The target is a DUF504 domain-containing protein from Candidatus Thermoplasmatota.

Target sequence: MVFPREVLNELRWHPTRSLDKAEITYEHRGAPGDVQVISGSEIVELGRSFFGTEESKIPYHRIRKIRLLGEKGETDKIWEFSP

Starting nanobody binder, numbered sequentially along the chain: QVQLQESGGGLVEAGGSLRLSCLGSGLTISSYAMGWFRQAPGKEREFVASIERSDGATNYADSVKGRFTISRDNAKNTVYLQMSSLKPEDTAVYYCAGARGSRIGVWGQGTQVTVSS

All structures and binding outcomes here are computed predictions, not measurements.

## Mutant 1: R103H

Relative to the starting design, would R103H in the binder's CDR3 be expected to raise or lower binding?

Result: Neither; binding likely stays about the same. A salt bridge with target D20 becomes a hydrogen bond to the same residue, suggesting that a full positive charge is dispensable here. The starting design remains the best so far.

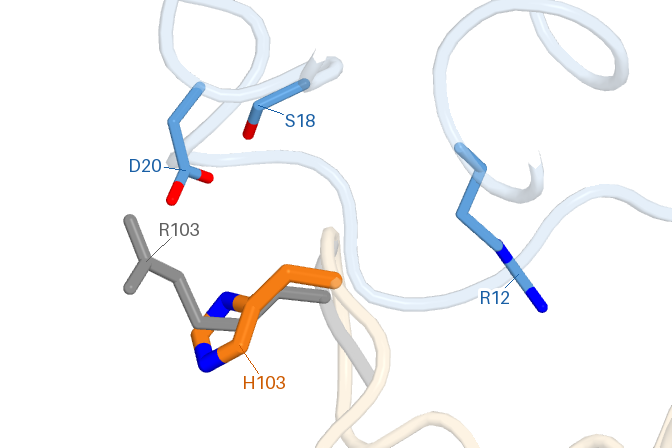
R103H near target R12, S18 and D20, with the old side chain gray, the new one orange and target residues blue. In every panel, a dashed line is a polar contact in that particular model; the description keeps to bonds found in a majority of the models.

## Mutant 2: A57K

Does A57K in CDR2 strengthen binding?

Result: No, predicted binding gets weaker. Alanine rests against target G47 and R48, whereas lysine lies against the similarly charged target R5. Hydrogen bonds to target R5, W13 and R48 also disappear. A long, positive side chain probably fits poorly among these arginines, and A57 stays.

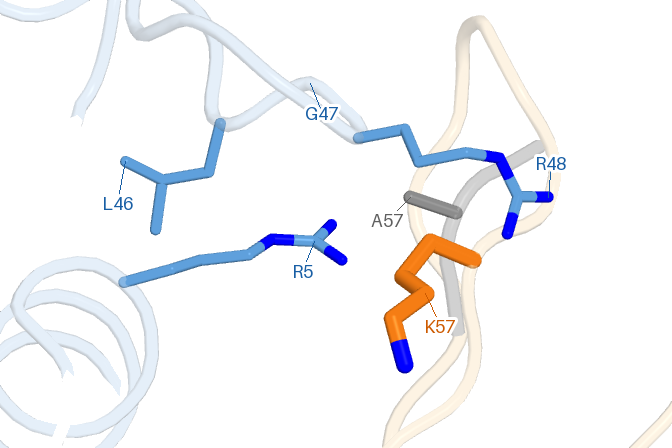
A57K with target R5, L46, G47 and R48.

## Mutant 3: D55Q

Does the CDR2 mutant D55Q lose affinity?

Result: Yes, predicted affinity falls. Aspartate sits against target G47 and R48 and hydrogen-bonds with R48, while glutamine makes no lasting contact. Hydrogen bonds from binder S54 and S102 go too. Those losses apparently outweigh removing a negative charge near target E45, so D55 stays.

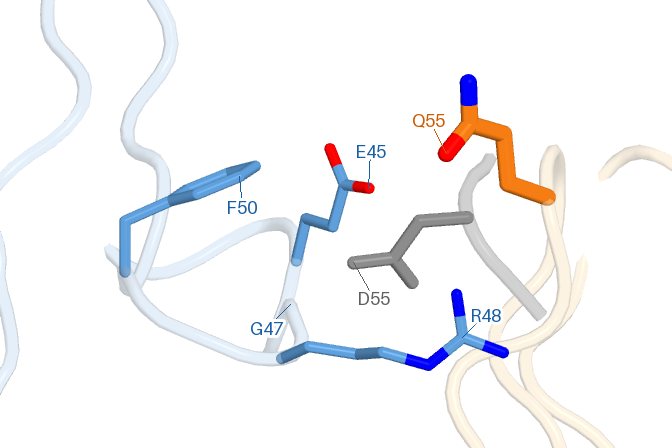
D55Q with target E45, G47, R48 and F50.

## Mutant 4: S54T

Is S54T in CDR2 beneficial, detrimental or neutral?

Result: Neutral, by prediction. Both residues carry a hydroxyl, and both touch and hydrogen-bond to target E45. The extra methyl brings no evident advantage, so serine stays.

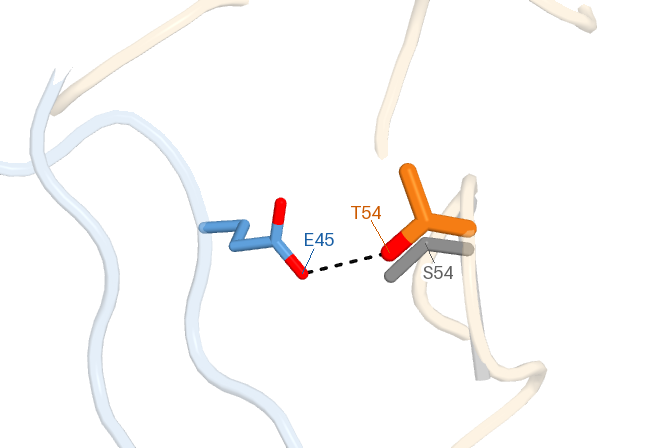
S54T beside target E45.

## Mutant 5: R53W

Would R53W in CDR2 strengthen the binder's grip?

Result: Yes, it strengthens predicted binding. Arginine only grazes target V44 and E45. Tryptophan lies against E45 and hydrogen-bonds to the V44 backbone, while binder E52 gains a hydrogen bond to the backbone of target L46. The broad ring probably fits this strand better than a flexible chain. This mutant becomes the best design so far.

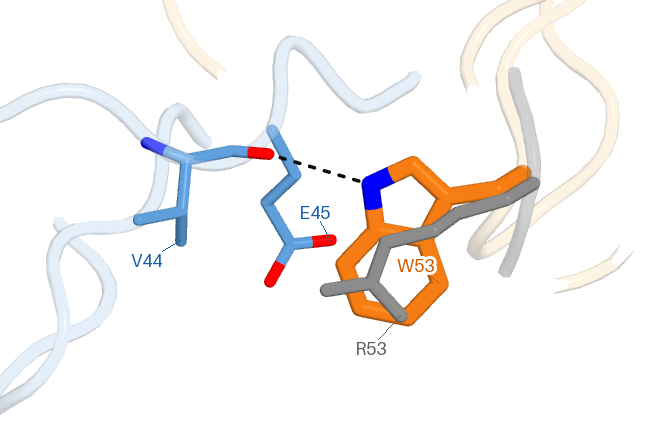
R53W with target V44 and E45.

## Mutant 6: E52V

Compared with the best design so far, should E52V in CDR2 raise or lower binding?

Result: Lower it sharply, most likely. Glutamate forms a salt bridge with target R12, touches target E45 and L46, and hydrogen-bonds to the L46 backbone. Valine's side chain can make neither polar interaction, which may explain why the mutant has no reliable modelled placement. E52 stays.

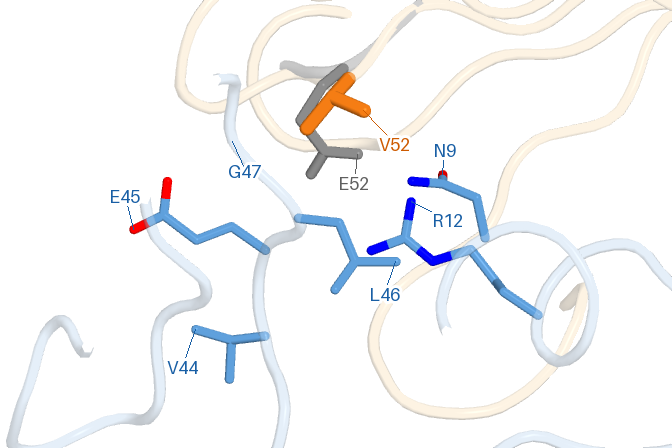
E52V laid onto the earlier design's pose, with target N9, R12, V44, E45, L46 and G47.

## Mutant 7: G35V

Does G35V in CDR1 strengthen binding?

Result: Yes, modelled binding strengthens. Glycine hardly reaches target W13, while valine presses against it, plausibly filling a hydrophobic gap. Binder D55 also gains contact with target F50. The gain comes even though binder A33 and S50 lose their packing on W13, W53 loses its hydrogen bond, and both E52 and D55 sit near the negative target E45. V35 joins the best design so far.

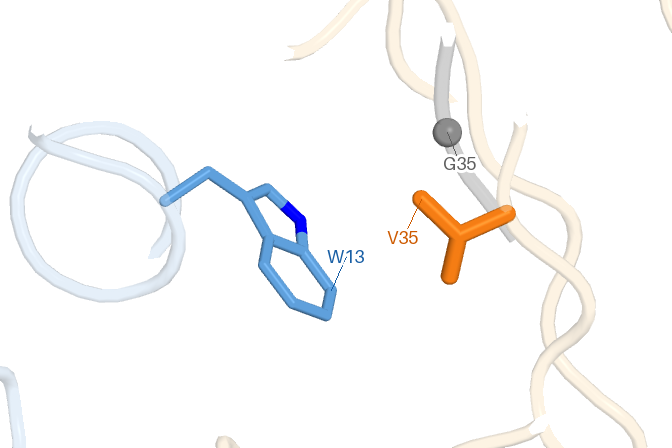
G35V beside target W13.

## Mutant 8: S50I

Does the CDR2 mutant S50I lose affinity?

Result: No, predicted affinity is preserved. Serine now only brushes target W13, whereas isoleucine packs against it, and binder W53 gains contact with target V44. These added contacts bring no clear gain, so the replacement is not carried forward here.

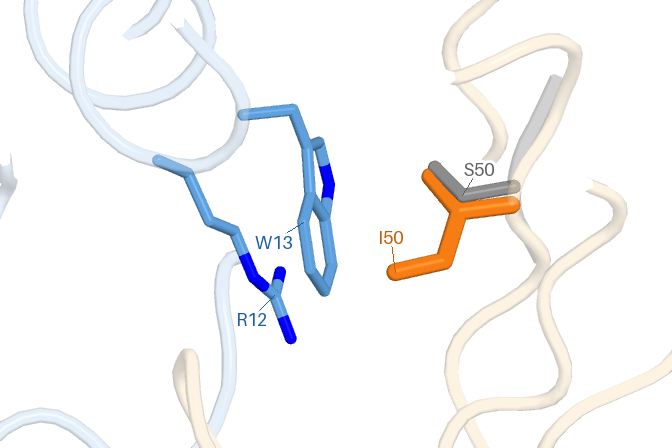
S50I with target R12 and W13.

## Mutant 9: A33E and V35I

Are A33E and V35I, together in CDR1, beneficial, detrimental or neutral?

Result: Strongly detrimental in the prediction. Alanine scarcely touches target R12, while glutamate forms a salt bridge with it; isoleucine, like valine, contacts target W13. However, binder W53 loses its packing on target E45, and binder D55 on target F50. The two larger side chains may shift the binder, though neither can be blamed individually. Both are dropped.

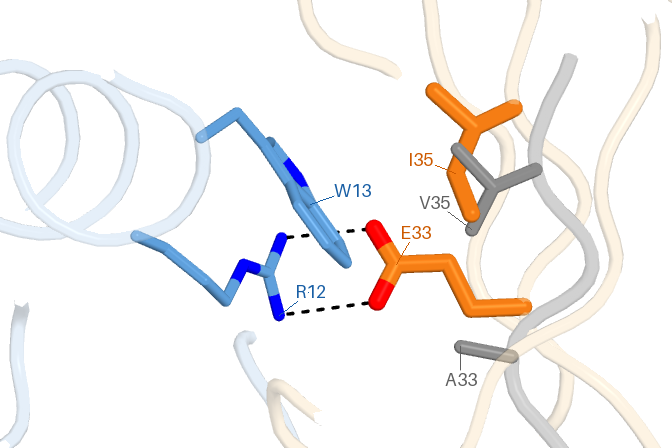
A33E and V35I with target R12 and W13.

## Mutant 10: A33G and S50I

Would A33G in CDR1, paired with S50I in CDR2, strengthen the grip?

Result: Yes, predicted binding is stronger. Glycine gives up alanine's faint contact with target R12, and isoleucine again packs against target W13. Binder W53 reaches target V44, binder S54 gains a backbone hydrogen bond to target E45, and binder D55 no longer sits near that charge.

Since S50I alone is neutral, A33G appears to matter, by itself or in combination, perhaps by giving the binder room to settle. Both replacements join the best design so far.

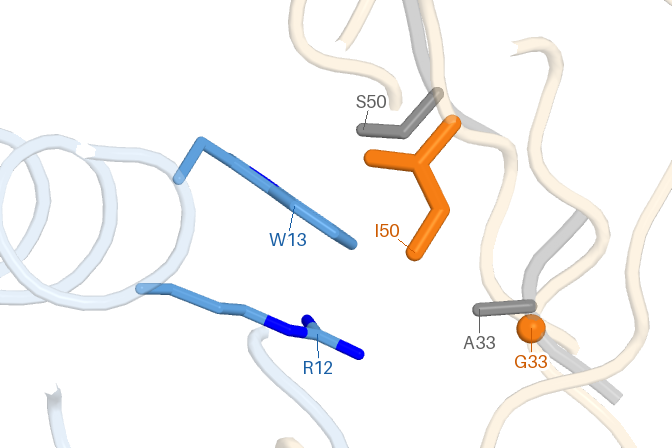
A33G and S50I with target R12 and W13.

## Mutant 11: A57I and G101D

Would A57I in CDR2 with G101D in CDR3 be expected to raise or lower binding?

Result: Lower it greatly, most likely. Alanine fits against target G47 and R48, and glycine makes backbone hydrogen bonds with target R12 and V44. The mutant cannot be placed on the target with confidence. Added bulk at either site could be responsible, and neither replacement is kept.

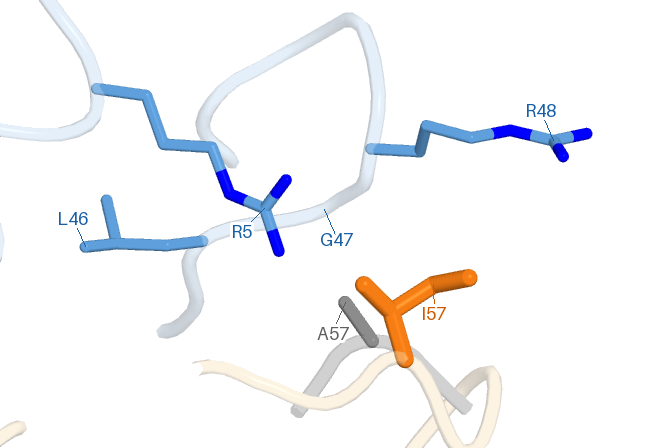
A57I with target R5, L46, G47 and R48.

## Mutant 12: S54W

Does S54W in CDR2 strengthen binding?

Result: No, computed binding gets much weaker. Tryptophan retains serine's hydrogen bonding to target E45 and adds packing against target E45 and K57. Binder D55, however, loses target F50 and comes near the charge of E45. The large ring may displace its neighbour, and S54 stays.

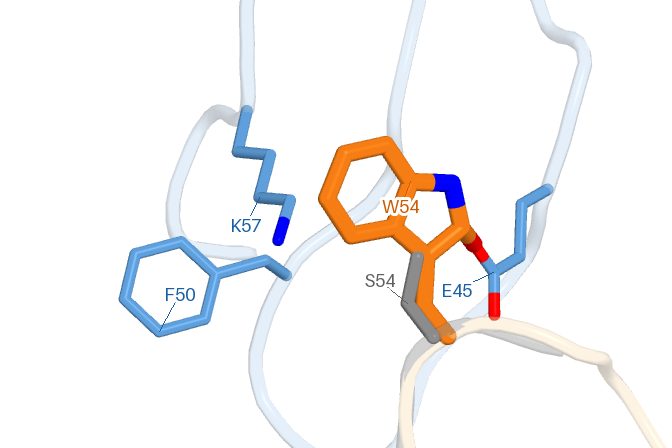
S54W with target E45, F50 and K57.

## Mutant 13: S54L

Does S54L, at the same position, lose affinity?

Result: Yes, much predicted affinity is lost. Leucine touches target E45 and keeps the backbone hydrogen bond, but loses the side-chain one. Binder W53 loses target V44, and binder D55 again approaches E45. Because tryptophan fares badly even with the hydrogen bonds intact, bulk is a plausible shared cause. Serine stays.

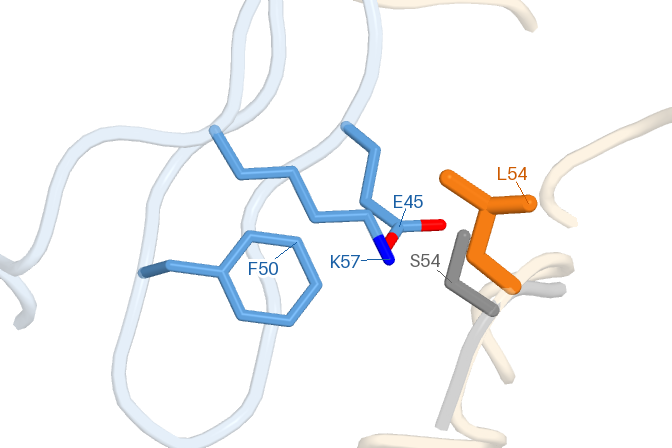
S54L with target E45, F50 and K57.

## Mutant 14: S54T

On the best design so far, is S54T beneficial, detrimental or neutral?

Result: Neutral again, by prediction. Threonine preserves serine's hydrogen bonds to target E45 and also touches target F50 and K57. A small hydroxyl-bearing residue seems sufficient, and serine is retained.

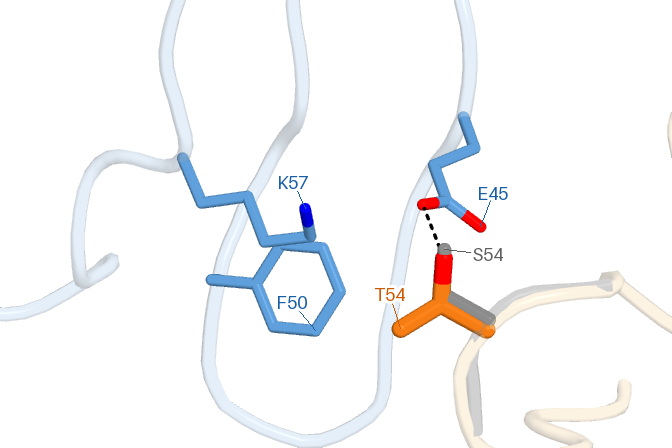
S54T with target E45, F50 and K57.

## Mutant 15: G101N

Would G101N in CDR3 strengthen the grip?

Result: No, it greatly weakens the predicted grip. Asparagine touches target V44 but loses glycine's backbone hydrogen bonds to target R12 and V44. Binder E52 also loses its hydrogen bond to target L46, and new contacts from binder S102 and K65 do not compensate. The loop probably needs glycine's small size or backbone freedom, so G101 stays.

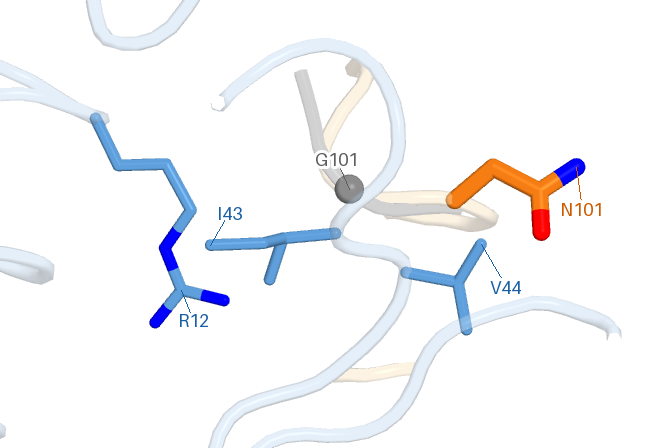
G101N with target R12, I43 and V44.

## Mutant 16: S54G and A57S

Should S54G with A57S, both in CDR2, raise or lower binding?

Result: Lower it substantially, most likely. Glycine keeps only the backbone hydrogen bond to target E45. Serine at 57 retains alanine's contacts with target G47 and R48 and adds a hydrogen bond to the target L46 backbone. Losing the hydroxyl at 54 may be costly, but the contacts do not clearly explain so large a drop, and the two effects cannot be separated. Neither replacement is kept.

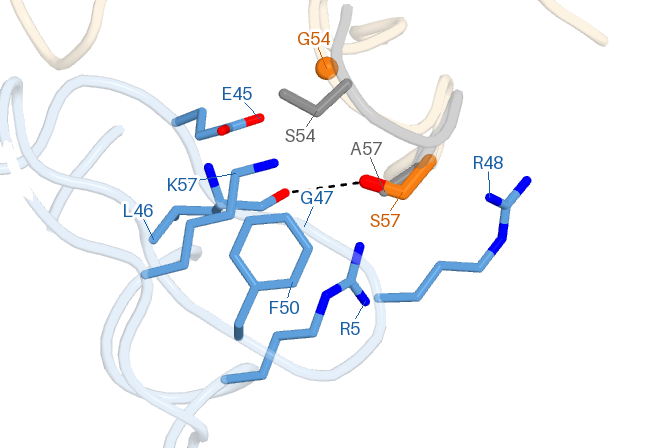
S54G and A57S with target R5, E45, L46, G47, R48, F50 and K57.

## What the target wants

The best design overall is mutant 10, carrying A33G, G35V, S50I and R53W. It is predicted to bind far better than the starting design, with a confidently modelled interface.

Final sequence: QVQLQESGGGLVEAGGSLRLSCLGSGLTISSYGMVWFRQAPGKEREFVAIIEWSDGATNYADSVKGRFTISRDNAKNTVYLQMSSLKPEDTAVYYCAGARGSRIGVWGQGTQVTVSS

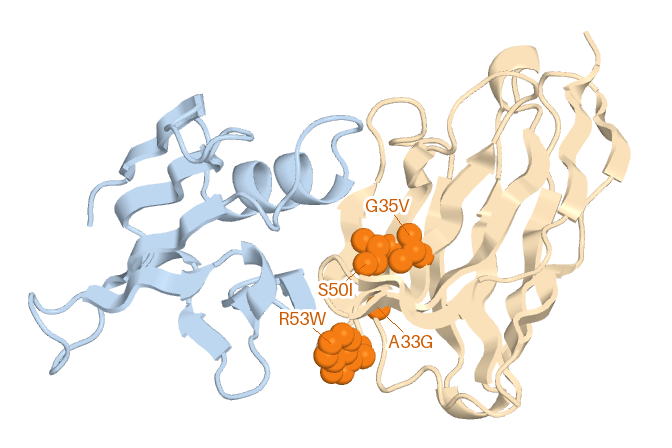
The final complex, with the target pale blue, the binder pale orange and side chains that differ from the start as orange spheres.

The predictions favor a hydrophobic cradle for target W13, made of binder V35, F37, F47 and I50, with glycine at 33. Along target V44 to F50, they favor a run of CDR2 residues: glutamate at 52, which also pairs with target R12; tryptophan at 53; serine or threonine at 54 to hydrogen-bond with target E45; aspartate at 55; and a small alanine at 57.

In CDR3, they favor glycine at 101, whose backbone bonds to target R12 and V44. Binder R100 pairs with target E54, and binder T58 and N59 meet target R5 and N9, though these binder positions are untested.

The predictions argue against bulk at 54, lysine at 57, losing the acids at 52 or 55, and adding a side chain at 101. Extra contacts alone are a poor guide, since several mutants gain them while losing others and are predicted to bind worse.